Shaping a minibinder against a peroxiredoxin

How does a small helical protein grip a surface made largely of loops, where greasy side chains lie among positive charges and backbone groups that need hydrogen bonds? That is the problem posed by this site on thioredoxin-dependent peroxiredoxin. All structures and binding outcomes here come from calculation, not experiment.

Target sequence: MIEVGQKAPEFTLQDQNDESVSLASFKGKKVLVYFYPRASTPGCTVQACALRDSKSELNDLNVVVLGISPDTPKKLTNFTNKQDLNFTLLADEDHTVCEAYGVWQLKKFMGRENMGVVRTSFLVNENGDIEHVFNKFKTKDHHEVVLGYLNQ

Starting binder, 66 residues: RPETEYYLRQAGIDYDEFMDFMRDFKREAKRQGKTPQEEYDDFIDEYQGHLPYEVFDFIHDWFLNN

Each variant carries one or more swaps in the binder and is compared with the parent, the best design so far.

Could F21T/I44F/Y53L give the binder a tighter hold? Binder Phe21 rests on target Phe109 and Met110, and Ile44 on target Pro42. Tyr53 lies against target Arg38, Ser40 and Thr41 and hydrogen-bonds to the Ala39 backbone.

Prediction: No, a far looser hold. No reliable bound arrangement emerges. Three packing positions change together, so the blame cannot be assigned.

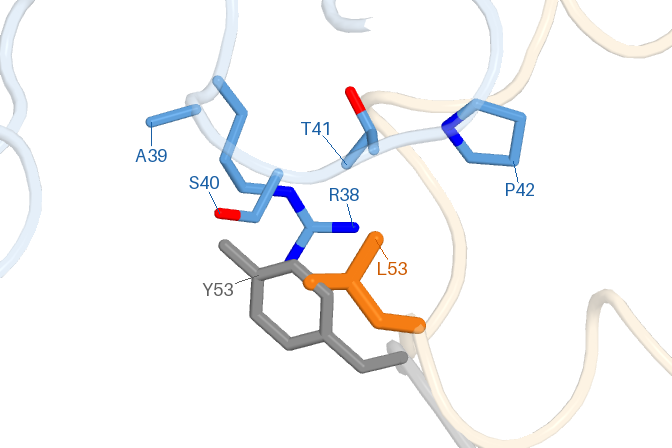
Y53L overlaid on the parent's pose near target Arg38 to Pro42, with the old side chain gray, the new one orange and target residues blue. Throughout, dashed lines are the polar contacts of just the one model drawn; the text goes by what most predictions agree on, which may be fewer bonds.

If Q48N went in, would the complex be more or less stable? Binder Gln48, in the third helix, nestles against target Thr41 and hydrogen-bonds to it, to the Gly43 backbone and, through its own backbone, to Arg38.

Prediction: Much less stable. The binder cannot be placed with confidence. Asparagine keeps the amide but is one carbon shorter, which suggests that reach matters.

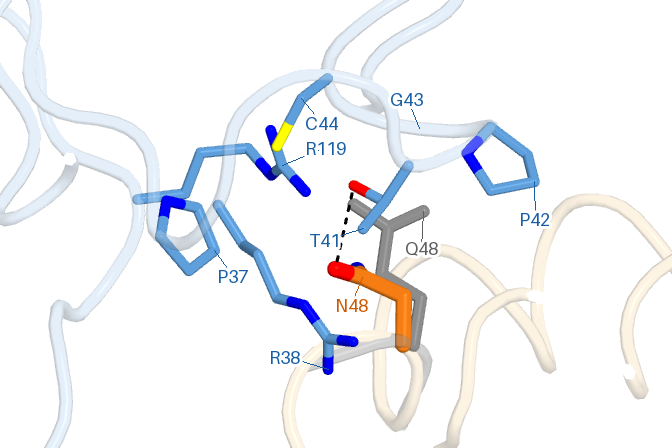
Q48N near target Arg38, Thr41 and Gly43.

Where does I44L stand relative to the parent? Binder Ile44, a turn earlier in that helix, leans on target Pro42.

Prediction: Behind the parent. Leucine still meets Pro42, so the contacts do not explain the loss, though its different branching may fit the ring less well.

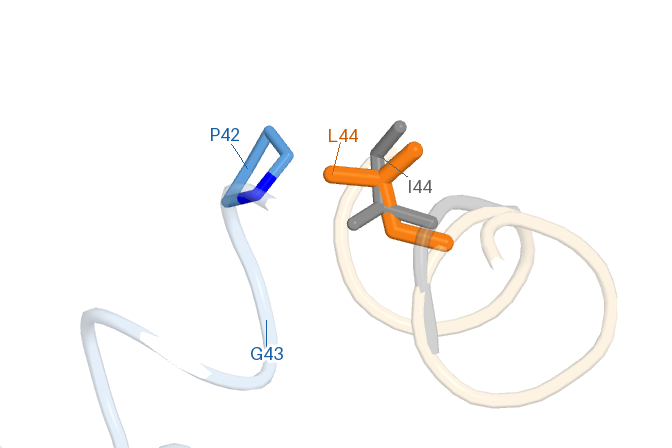
I44L beside target Pro42 and Gly43.

How does H50W alter recognition of the target? Binder His50, at the end of the third helix, touches target Phe109.

Prediction: Recognition is essentially unchanged, and the parent stays. Tryptophan spreads across target Lys107 to Phe109 and Arg112 to Asn114, but the broader contact brings no computed advantage.

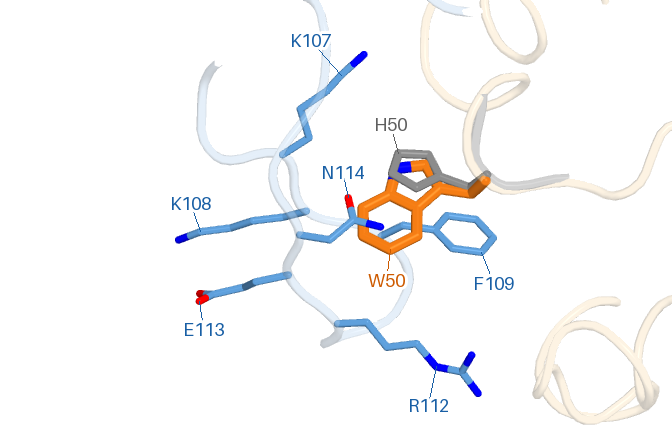
H50W with target Lys107 to Phe109 and Arg112 to Asn114.

With F21L/Y47V/Q48H, would the binder hold on more firmly? Binder Phe21 and Tyr47 both meet target Phe109, Phe21 also meets Met110, and Gln48 bonds to the target's Thr41 loop.

Prediction: No, far less firmly. No convincing complex forms in the model. Losing the glutamine's bonds could be responsible, as could shrinking two aromatic side chains.

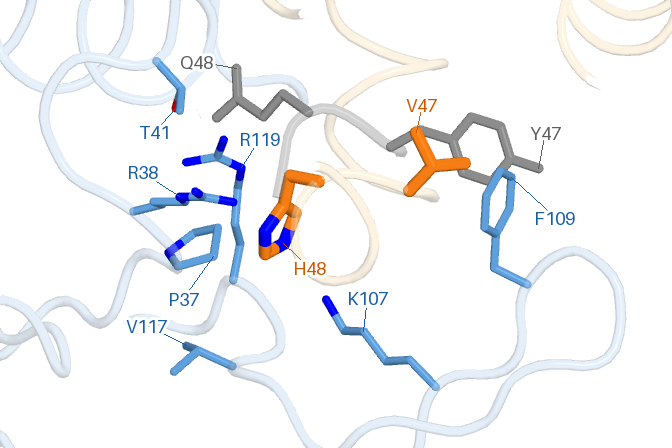
Q48H and Y47V near target Thr41, Phe109 and Arg119.

Could G49A tighten the hold? Binder Gly49, in the third helix, only grazes target Arg38.

Prediction: Yes, a tighter hold, and this variant becomes the parent. Ala49 sits against target Pro37, and its backbone hydrogen-bonds to Arg38. The methyl group probably fills a small gap and may also steady the helix.

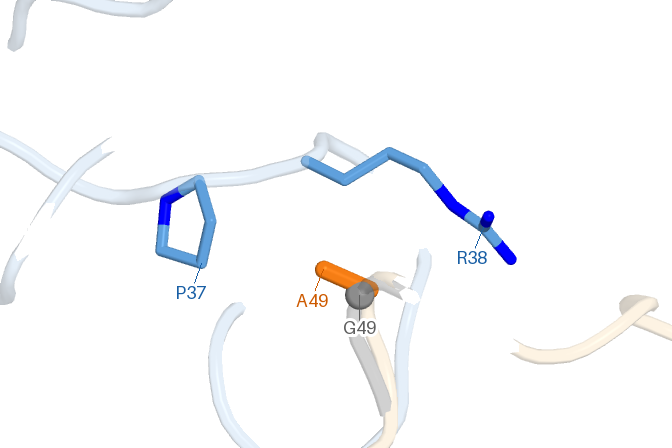
G49A beside target Pro37 and Arg38.

Would K30R make the complex more or less stable? Binder Lys30, in the second helix, has no lasting contact with the target.

Prediction: About equally stable, so the swap is not kept. Arginine preserves the charge and likewise finds no regular partner on the target.

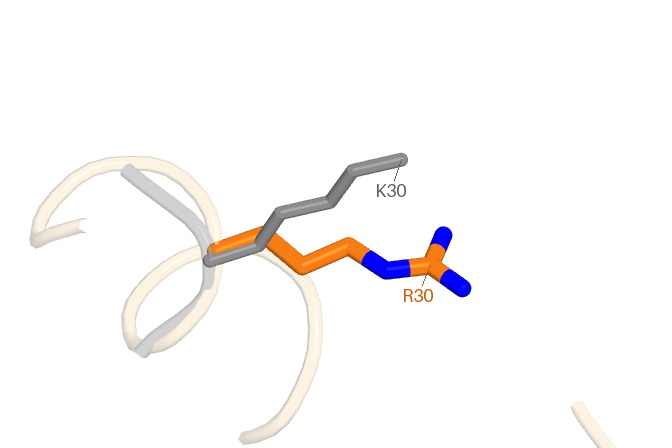
K30R, with no target residue near enough to draw.

Where does H50Q stand against the parent in binding? The ring of binder His50 lies on target Phe109.

Prediction: Level with the parent, which stays. Glutamine also touches Phe109, suggesting that this contact does not require a ring.

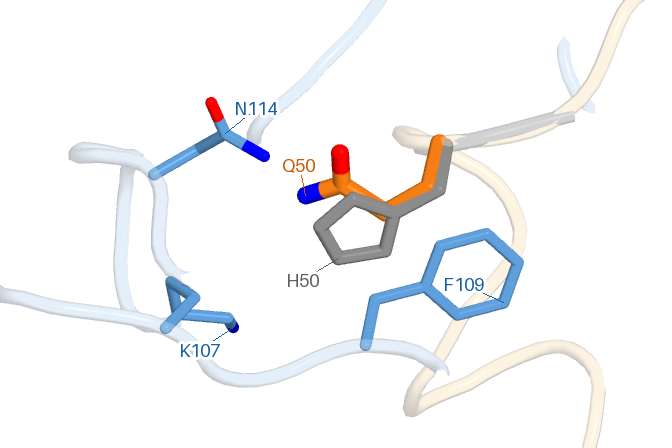
H50Q near target Lys107, Phe109 and Asn114.

How does Q48Y change recognition? In this parent, binder Gln48 presses against target Thr41 and hydrogen-bonds to it and to the Gly43 backbone.

Prediction: Recognition worsens sharply. The model finds no dependable way to seat the binder. A bulky, rigid ring probably cannot reproduce the bonds that slender glutamine makes to this loop.

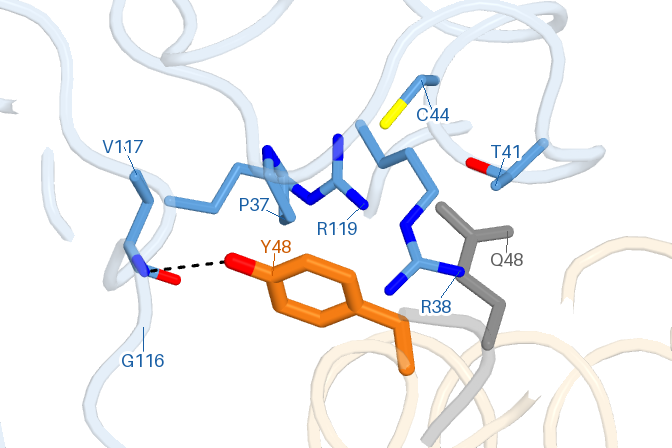
Q48Y among target Thr41, Cys44 and Arg119.

Would a binder carrying F56V grip more firmly? Binder Phe56, in the fourth helix, covers target Thr41 and Pro42.

Prediction: No, much less firmly. The binder's placement becomes uncertain. Valine is hydrophobic too, but is probably too small to span both target residues.

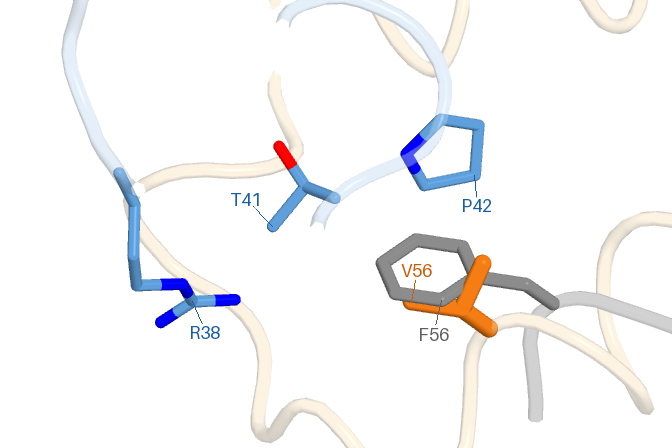
F56V near target Arg38, Thr41 and Pro42.

Could P36K/Q48E/H50F give a tighter hold? Binder Pro36 has no regular target partner, Gln48 bonds to target Thr41 and Gly43, and His50 touches target Phe109.

Prediction: Yes, a far tighter hold, and all three swaps join Ala49 in the new parent. Glu48 keeps the glutamine's bonds, settles against target Gly43, and adds a hydrogen bond to the Cys44 backbone and a salt bridge to Arg119. Its own backbone bonds to target Arg38, as binder Tyr53 now does too. Phe50 meets target Lys107, Phe109 and Asn114, while Lys36 makes no lasting contact.

Target Gly43 and Cys44 lie at the start of a helix, where free backbone NH groups welcome a negative charge. That makes glutamate a plausible source of the gain, although no swap is isolated here.

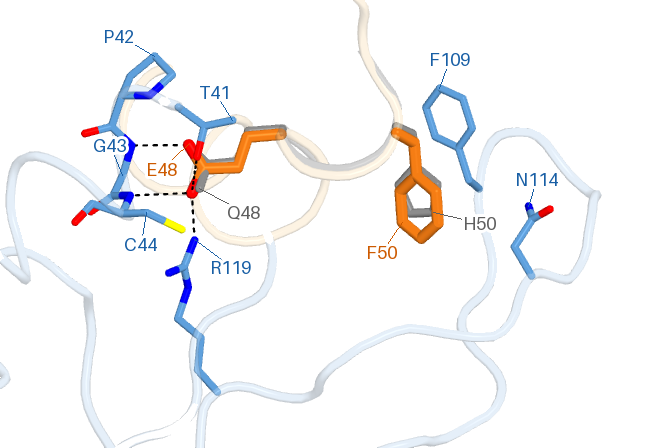
Q48E and H50F with target Thr41, Gly43, Cys44, Phe109, Asn114 and Arg119.

If D14E/F50Y/H60K went in, would the complex be more or less stable? Binder Asp14 and His60 do not steadily engage the target, while Phe50 meets target Lys107, Phe109 and Asn114.

Prediction: About equally stable, and the parent stays. Glu14 and Lys60 gain no partners, and Tyr50 keeps only target Phe109, hinting that the other contacts at this position count for little.

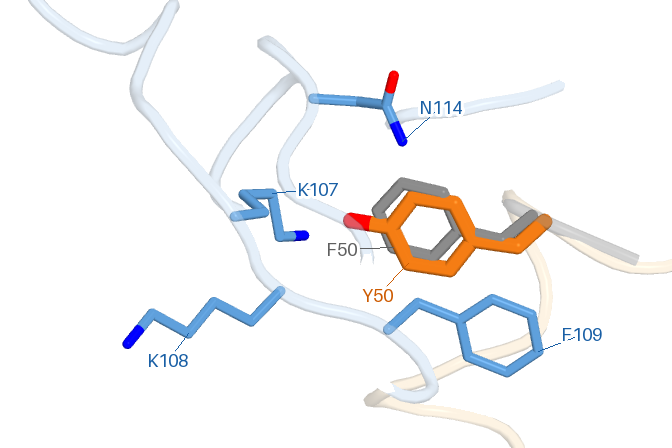
F50Y near target Lys107, Phe109 and Asn114.

Where does F56T place the binder relative to the parent? Binder Phe56 still lies across target Thr41 and Pro42.

Prediction: Behind the parent. Threonine retains Pro42 but loses Thr41. Together with the valine result, this suggests a need for a broad side chain, though the different parents prevent a direct comparison of the two.

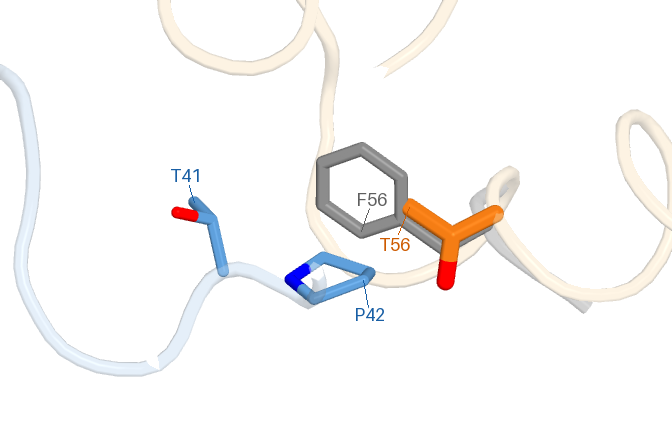
F56T beside target Thr41 and Pro42.

How does E48W affect recognition? Binder Glu48 links target Arg38, Thr41, Gly43, Cys44 and Arg119.

Prediction: Recognition worsens greatly. Tryptophan lies against target Pro37 and Arg38 instead, and the binder shifts. Binder Asp41 and Asp42 lose their salt bridges to target Lys140 and Lys138, and Ile13 leaves target Phe109. New contacts from binder Ala11, Glu38 and Tyr40 to target Arg112, Lys140 and Pro42, respectively, apparently cannot compensate. The large ring seems unable to fit where the carboxylate sits.

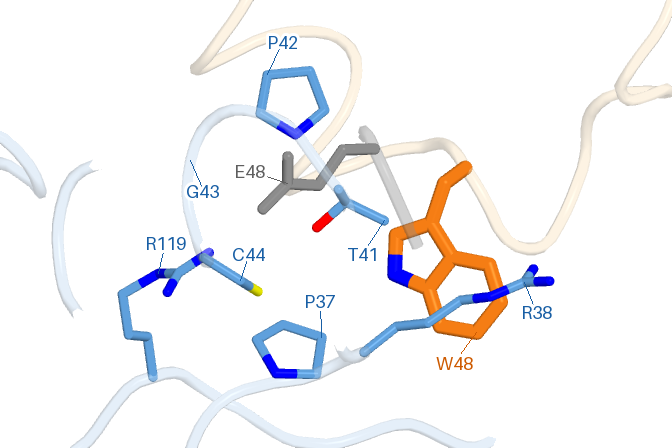
E48W among target Pro37, Arg38, Thr41 and Arg119.

Given D45L/F50R/L51V, would the binder hold on more firmly? Binder Asp45 hydrogen-bonds to the side chain and backbone of target Thr139. Phe50 meets target Lys107, Phe109 and Asn114, while Leu51, in a loop, touches target Phe109 and bonds through its backbone to Arg38.

Prediction: No, less firmly. Val51 keeps the leucine's contacts and Arg50 loses only target Lys107, but Leu45 merely brushes target Arg119, Lys138 and Thr139. The missing aspartate bonds are a likely cause, though they are not tested separately.

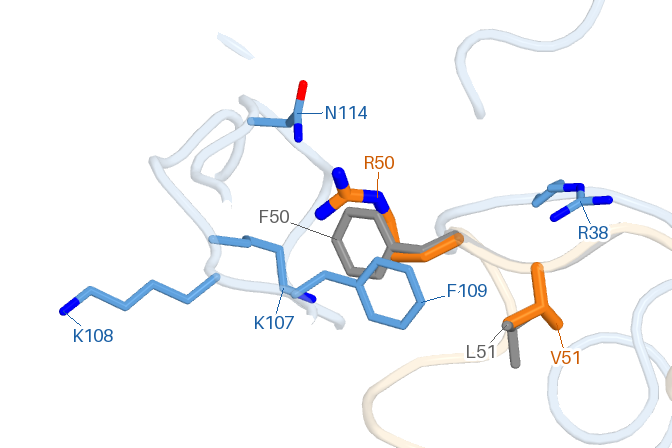
F50R and L51V near target Arg38, Lys107, Phe109 and Asn114.

Could E48N give the binder a tighter hold? The carboxylate of binder Glu48 joins the target's Thr41, Gly43 and Cys44 and pairs with Arg119.

Prediction: No, a much looser hold. Asparagine still hydrogen-bonds to target Thr41, Gly43 and Arg119, but the salt bridge and the bonds to Cys44 and Arg38 disappear. Both length and charge probably matter.

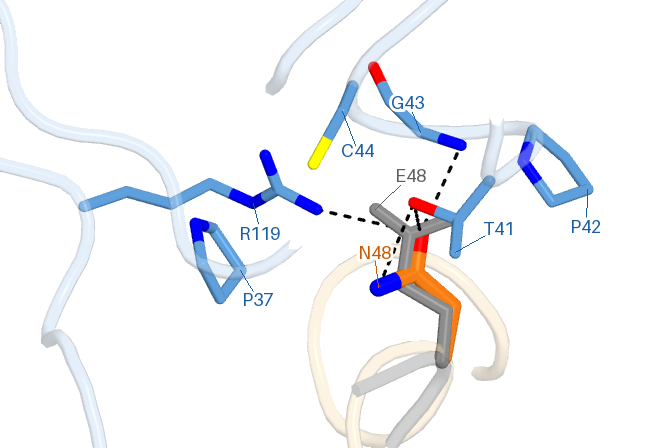
E48N with target Thr41, Gly43, Cys44 and Arg119.

Would G12Q/I44L/D45T leave the complex more or less stable? The backbone of binder Gly12, in a loop, bonds to target Arg112, Ile44 rests on target Pro42, and Asp45 bonds to target Thr139.

Prediction: Less stable. Gln12 and Leu44 preserve their contacts, whereas Thr45 only skims target Arg119 and Thr139. I44L alone is unfavorable in an earlier parent, so the loss cannot be pinned on position 45.

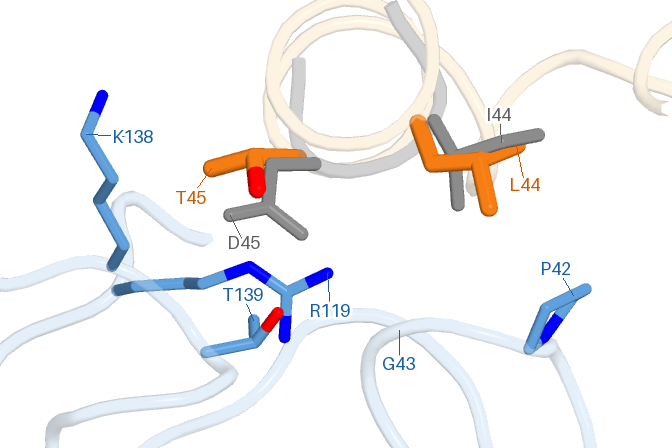
D45T and I44L near target Pro42, Arg119 and Thr139.

The best design overall carries P36K/Q48E/G49A/H50F. It is predicted to bind far better than the starting binder, with a confidently modelled interface.

Final sequence: RPETEYYLRQAGIDYDEFMDFMRDFKREAKRQGKTKQEEYDDFIDEYEAFLPYEVFDFIHDWFLNN

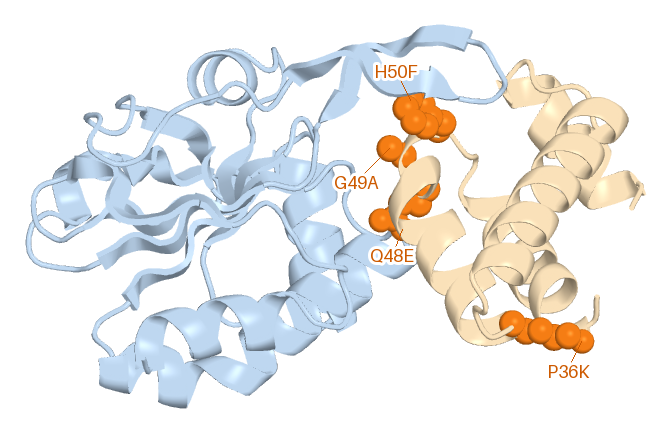
The final complex, with the target pale blue, the binder pale orange and side chains that differ from the start as orange spheres.

What does this target want from a binder? The predictions favor glutamate at binder position 48, reaching target Thr41, the Gly43 and Cys44 backbone, and Arg119. Around it they favor close hydrophobic packing: alanine at 49 against target Pro37, isoleucine at 44 against Pro42, and phenylalanine at 56 across Thr41 and Pro42.

Other modelled contacts are not tested singly. Binder Ile13, Phe18, Phe21, Tyr47 and Leu51 surround the target's Phe109 and Met110 patch, Tyr53 lines the target's Arg38 loop, and binder Asp41, Asp42 and Asp45 meet target Lys140, Lys138 and Thr139. Position 50 accepts varied side chains that touch target Phe109. The predictions argue against shorter or aromatic residues at 48, small ones at 56 and leucine at 44, and, more tentatively, against giving up Asp45 or the rings at 21, 47 and 53.